The target is a type II toxin-antitoxin system VapC family toxin from Rickettsiaceae.

Target sequence: MYLLDSCTISYFMKGEVSVANKIKETSPAVVYTSTITQMEITYGLIRKFNNSHRYFDFFKDFISAITVLAFDENAALEAAEIKKNLEKKGTPIGAYDILIAGVAKSSDLVLVTSNIKEFKKIDDLNIENWRDK

Starting minibinder sequence: MKKPINDKKFEEYIEKMREIDKNADKLSPEERRQARWDVIVDFALTLDPEEAEKALYGLFDEDDQ

Modelled complex:
């Protein structure tokens, strides 16, 4: 079961072959993202394009094919523990990344990201990078 | 001026999605989801990579994080 972050989905939307082929090989039934990632990509699109641009339609179709998880109470509890542990280590990461990691841990999902350097700082987080090649 | 999304390819994409929705009662929910997934992925693979990178550059680039 996989949670895709904004960088992974963005490479897919650029037509990056390695990411697109990995998505093709994966059942949509085991693919997730979060409302946090949905917000990040939507913001990127509204900064670049008109509301009616074809990339909005394409993104909407992709999102509709998978499960989008809200940042809920369980994710908030996990994110709080992650934040505490990162502060204890002196290795802060971005606030949105902490929230996304909370979603992944609370639902036992493998986080799919190319931002390995940031997320590897989080204990007990399963991470994959689909960009290789 | 080149575009990241080819007009003809986008129209084909939309028509394929409509055909799946039109035949939805002939597919299980899972079969319909998979059929839509395949069309979405195939469309992603029709993009012009250089133009898509230009169009989306800087907003989704994680090298700056």
């Amino acid at each position: 079961m996989y949670l895709l972050d904004s960088c992974t989905i963005s490479y897919f939307m650029k037509g990056e072959v390695s990411v697109a082929n990995k998505i093709k090989e994966t059942s949509p039934a085991v693919v997730y993202t979060s409302t946090i990632t949905q917000m990040e990509i939507t913001y990127g699109l509204i900064r670049k394009f008109n509301n009616s641009h074809r990339y909005f339609d394409f993104f909407k179709d992709f999102i509709s094919a998978i499960t989008v998880l809200a940042f809920d109470e369980n994710a908030a509890l996990e994110a709080a523990e992650i934040k505490k542990n990162l502060e204890k280590k002196g290795t802060p990461i971005g606030a949105y990344d902490i929230l996304i990691a909370g979603v992944a841990k609370s639902s036992d999902l493998v986080l799919v990201t190319s931002n390995i350097k940031e997320f590897k700082k989080i204990d007990d987080l399963n991470i994959e990078n689909w960009r290789d090649k | 001026m080149k575009k990241p999304i080819n007009d003809k390819k986008f129209e084909e994409y939309i028509e394929k999605m409509r055909e799946i929705d039109k035949n939805a009662d002939k597919l299980s929910p899972e079969e319909r989801r998979q059929a839509r997934w395949d069309v979405i992925v195939d469309f992603a693979l029709t993009l012009d990579p250089e133009e898509a990178e230009k169009a989306l550059y800087g907003l989704f680039d994680e090298d700056d994080q």

All structures and binding outcomes here are computed predictions, not measurements.

## Candidate 1

Q: Does it hurt binding to mutate the starting binder from W to F at position 37, Y to L at 57 and Q to A at 65?

A: No, the predicted effect is essentially neutral. In binder helix 2, F37 still meets target I23, P28, A65 and I66, but loses tryptophan's reach to V31 and F62 and its hydrogen bonds to the target backbone at I23 and T26. Binder loop residue 57 gains a backbone hydrogen bond to target K48, while 65 still has no stable contact. The starting design remains the template, the best so far, on which the next candidate is built.

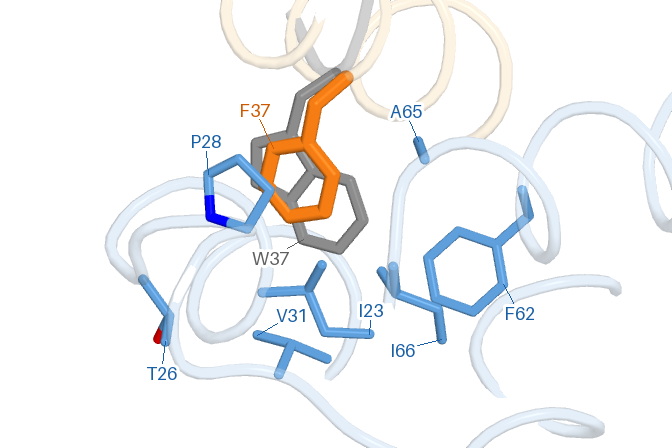
W to F at position 37, with the old side chain gray, the new one orange, and target residues including I23, T26 and P28 blue. Dashes in these pictures mark polar contacts in a single prediction; the text counts only contacts that most of the models share.

## Candidate 2

Q: What happens to binding with F to L at position 60?

A: It is predicted to go up. In the binder's C-terminal loop, phenylalanine lies against target S10, I41 and G44, whereas leucine settles against S6, C7 and S10. Binder G58 also gains a backbone hydrogen bond to target R47, so the smaller side chain may let the loop sit better. This becomes the template.

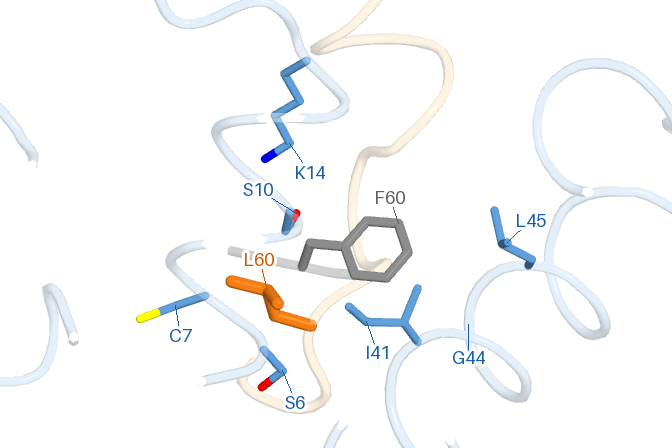
F to L at position 60, with target S6, C7, S10, I41 and G44.

## Candidate 3

Q: F to M at position 43, E to P at 53 and L to P at 60: keep or toss?

A: Toss; predicted binding worsens. Binder M43 still touches target F58, but P53 in helix 3 trades a salt bridge with target K14 for contact with Y55. Binder P60 loses leucine's contacts, and the pose shifts. Proline's constrained backbone may disturb the helix or loop, though no single mutation can be blamed.

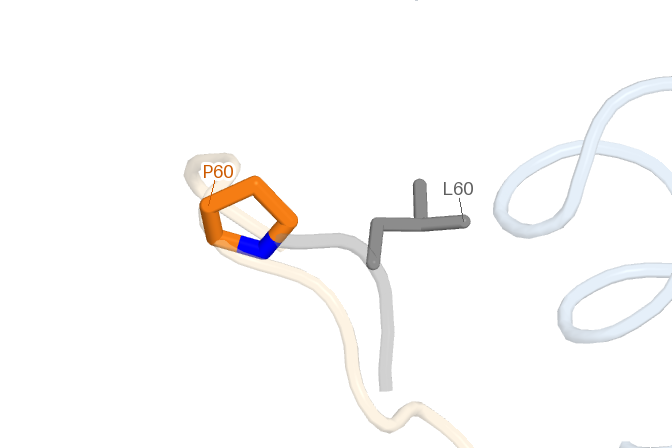
L to P at position 60, with the old binder laid onto the new pose.

## Candidate 4

Q: Compared with the template, does R to Q at position 33 improve binding?

A: No, modelled binding is on a par. This helix 2 residue loses a hydrogen bond to the backbone of target P28, but still rests on that proline and bonds to the backbone of target A65. Its charge seems dispensable. The template stays.

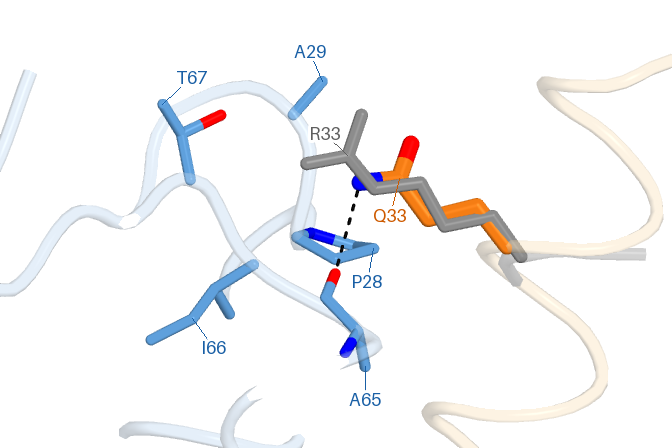
R to Q at position 33, with target P28 and A65.

## Candidate 5

Q: Before I order W to K at position 37, F to Y at 43 and Y to R at 57, do they hurt binding?

A: No, they are computed to be about neutral. Binder K37 covers less hydrophobic surface than tryptophan but hydrogen-bonds to the target backbone at I23, K24 and T26, which may compensate. Binder Y43 keeps the contact with target F58, and binder R57 the backbone bond to target K48. None is carried forward.

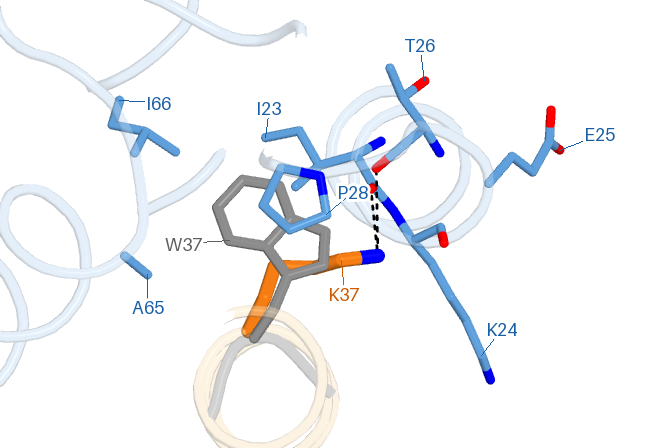
W to K at position 37, with target I23, K24, T26 and P28.

## Candidate 6

Q: What happens to binding with I to L at position 40?

A: It is expected to stay put. This helix 2 side chain remains against target D61 and F62 while exchanging F12 for F58, apparently an even trade of aromatic partners. The template keeps isoleucine.

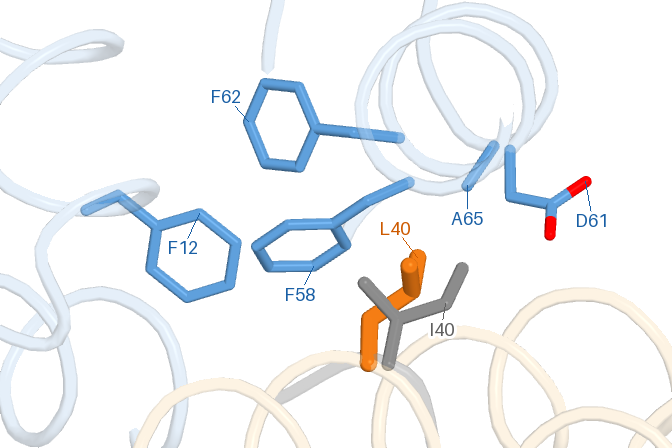
I to L at position 40, with target F12, F58, D61 and F62.

## Candidate 7

Q: Y to F at position 57: keep or toss, binding-wise?

A: Either; predicted binding is unaffected. The hydrogen bond to target K48 comes from the binder's backbone, so it survives removal of the tyrosine hydroxyl. The template is unchanged.

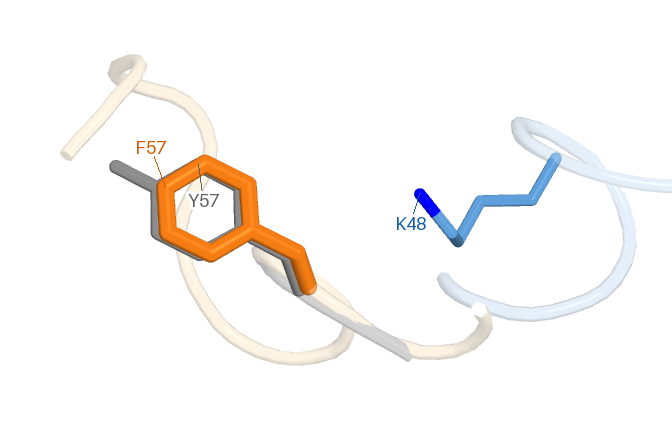
Y to F at position 57, with target K48.

## Candidate 8

Q: Do R to H at position 32, V to S at 41 and Y to A at 57 improve on the template?

A: Yes, predicted binding improves. In binder helix 2, position 32 has no stable contact before or after, and S41 keeps valine's contact with target K24 but loses F12. Binder A57 retains the backbone bond to target K48.

Elsewhere, binder F10, Y13 and L45 pick up target Y55, F58 and N21, respectively, while binder P4 and I5 lose their contacts. That rearrangement may help, but the mutated residues' own contacts do not explain the gain. All three mutations enter the template.

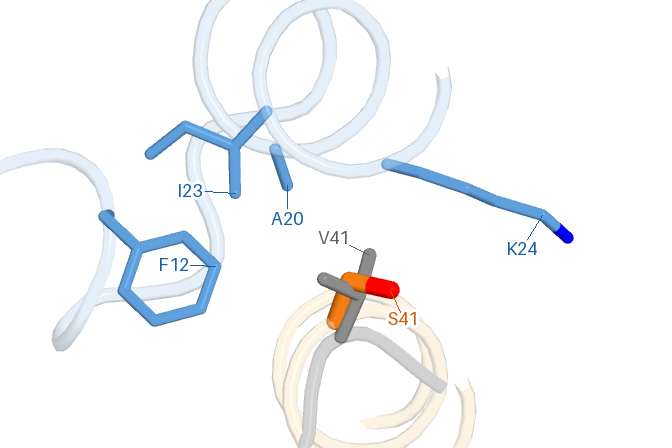
V to S at position 41, with target F12, A20, I23 and K24.

## Candidate 9

Q: Would M to L at position 17, R to L at 36 and A to G at 55 hurt binding?

A: Yes, modelled binding suffers. In binder helix 1, L17 only grazes target D61, where methionine rests against it, and L36 in helix 2 loses arginine's salt bridge to that same aspartate. In helix 3, G55 loses the backbone hydrogen bond to target K48. Lost charge pairing and a more flexible helix are both plausible causes. The template stands.

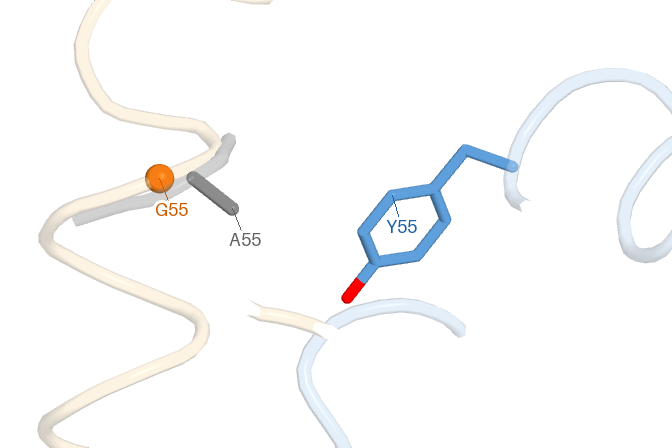
A to G at binder position 55, with target Y55.

## Candidate 10

Q: How does binding respond to D to E at position 7?

A: It likely stays put, according to the prediction. The longer side chain in binder helix 1 loses the salt bridge with target R54, but the backbone hydrogen bond persists. That salt bridge seems to add little. The template keeps aspartate.

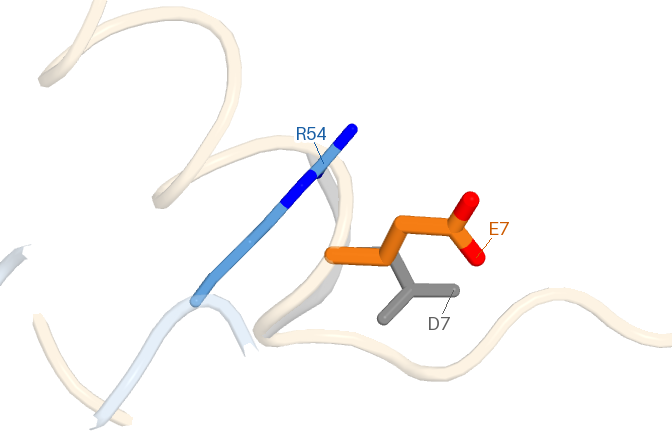
D to E at position 7, with target R54.

## Candidate 11

Q: A to S at position 44: keep or toss?

A: Either; computed binding is about the same. Serine in binder helix 2 preserves alanine's contact with target F12 and adds a hydrogen bond to its backbone. The cost of taking a hydroxyl out of water may cancel that benefit. Alanine stays in the template.

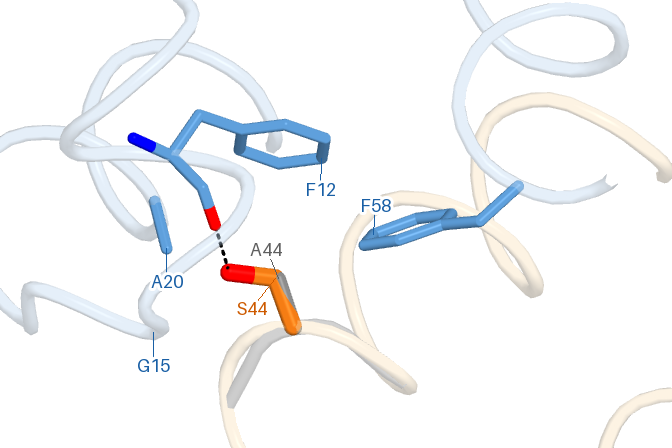
A to S at position 44, with target F12, G15, A20 and F58.

## Candidate 12

Q: Relative to the template, does F to H at position 43 improve binding?

A: No, predicted binding is comparable. From binder helix 2, either ring leans on target F58, suggesting that a smaller, more polar ring can serve here. The mutation is not adopted.

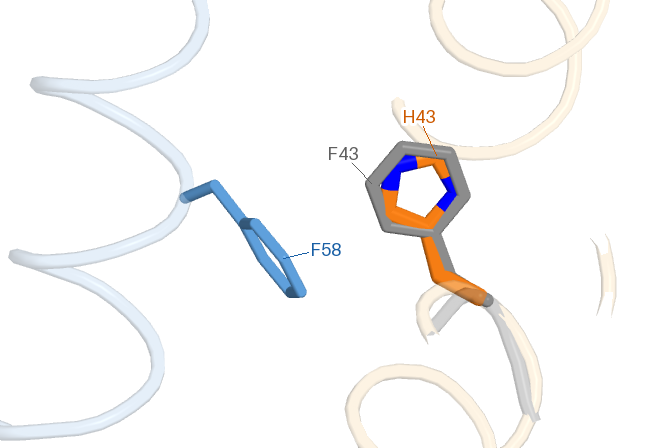
F to H at position 43, with target F58.

## Candidate 13

Q: Before W to Y at position 37, E to R at 53 and D to G at 61 go on the order sheet, do they hurt binding?

A: No, the prediction is essentially neutral. Binder Y37 preserves the hydrogen bonds to target I23 and T26 but no longer reaches V31 or F62. Reversing the charge at binder position 53 removes the salt bridge with target K14, while binder loop residue 61 only brushes target R47 either way. Helix 1 contacts also rearrange, possibly offsetting the losses. The template holds.

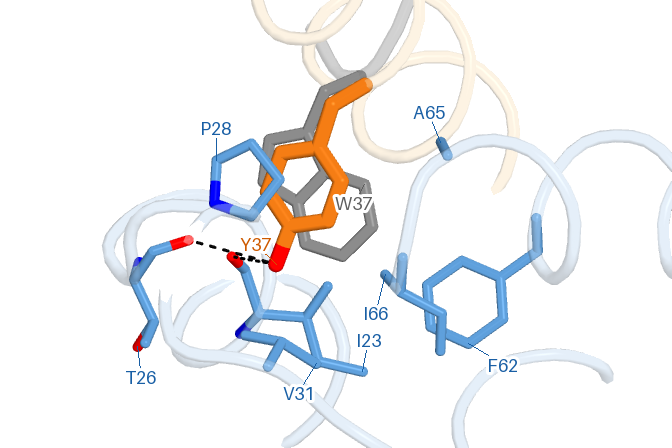
W to Y at position 37, with target I23, T26, V31 and F62.

## Candidate 14

Q: What happens to binding with W to Y at position 37, A to S at 44 and D to G at 61?

A: It is predicted to hold steady. Binder Y37 again keeps tryptophan's hydrogen bonds with less packing, and binder S44 adds a bond to the backbone of target F12. Binder G61 gives up only a marginal contact with target R47. These small changes may balance out, and none is retained.

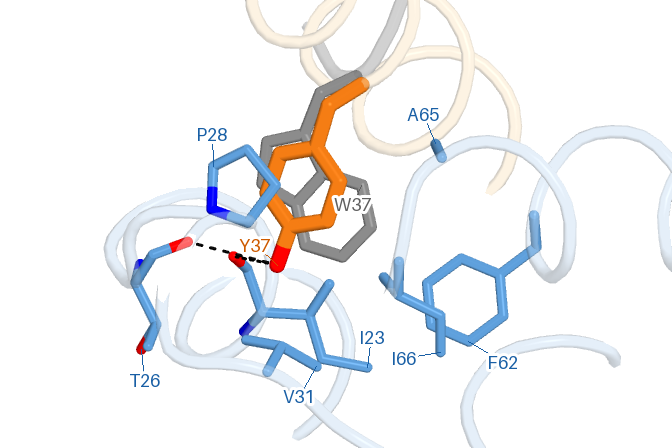
W to Y at position 37, with target I23, T26, P28, A65 and I66.

## Candidate 15

Q: A to V at position 55: keep or toss?

A: Either; modelled binding is effectively unchanged. Valine in binder helix 3 keeps the backbone bond to target K48 and adds packing against target F49 and Y55. The contacts do not explain why this brings no gain. The template keeps alanine.

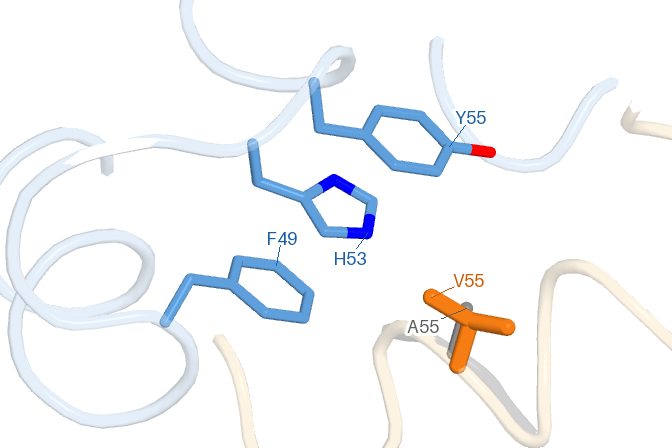
A to V at binder position 55, with target F49, H53 and Y55.

## Candidate 16

Q: Compared with the template, do W to Q at position 37, L to D at 59 and L to S at 60 improve binding?

A: No, predicted binding declines. Binder Q37 retains only the contact with target P28. The binder's loop loses the leucine contacts from position 59 to target G44 and L45, and from 60 to target S6, C7, S10 and E40. Lost hydrophobic packing is a likely cause, though the mutations' effects cannot be separated. All are discarded.

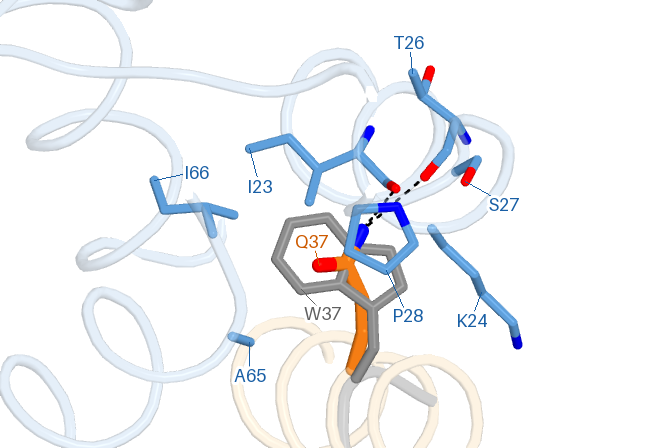
W to Q at position 37, with target I23, T26, P28, A65 and I66.

## The resulting design

Candidate 8 is the best overall and is predicted to bind better than the start. It carries R to H at position 32, V to S at 41, Y to A at 57 and F to L at 60.

Final sequence: MKKPINDKKFEEYIEKMREIDKNADKLSPEEHRQARWDVISDFALTLDPEEAEKALAGLLDEDDQ

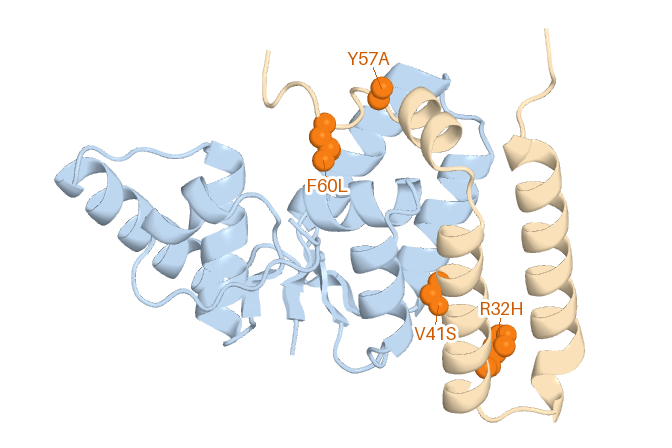
The final complex, with the target pale blue, the binder pale orange and side chains that differ from the start as orange spheres.

The predictions favor a largely hydrophobic interface. In helix 2, binder W37 covers the target patch around I23, P28 and A65, while binder I40, F43 and A44 cover target F12, F58 and F62. Binder L56, L59 and L60 extend the packing through helix 3 and the loop. Leucine in place of phenylalanine at 60 is the only mutation that improves predicted binding when tested alone; binder H32, S41 and A57 are supported only as a group.

Among polar contacts, the predictions favor keeping binder R36 paired with target D61, with binder Y13 and M17 alongside, and the backbone at binder positions 55 and 57 bonded to target K48. The salt bridges from binder positions 7 and 53 appear more expendable. Binder position 43 accepts several rings, and 37 accepts phenylalanine, tyrosine or lysine in the combinations tried.

The predictions disfavor combinations that put proline at binder positions 53 and 60, strip the contacts with target D61 while placing glycine in helix 3, or pair glutamine at 37 with small polar residues in place of the loop leucines.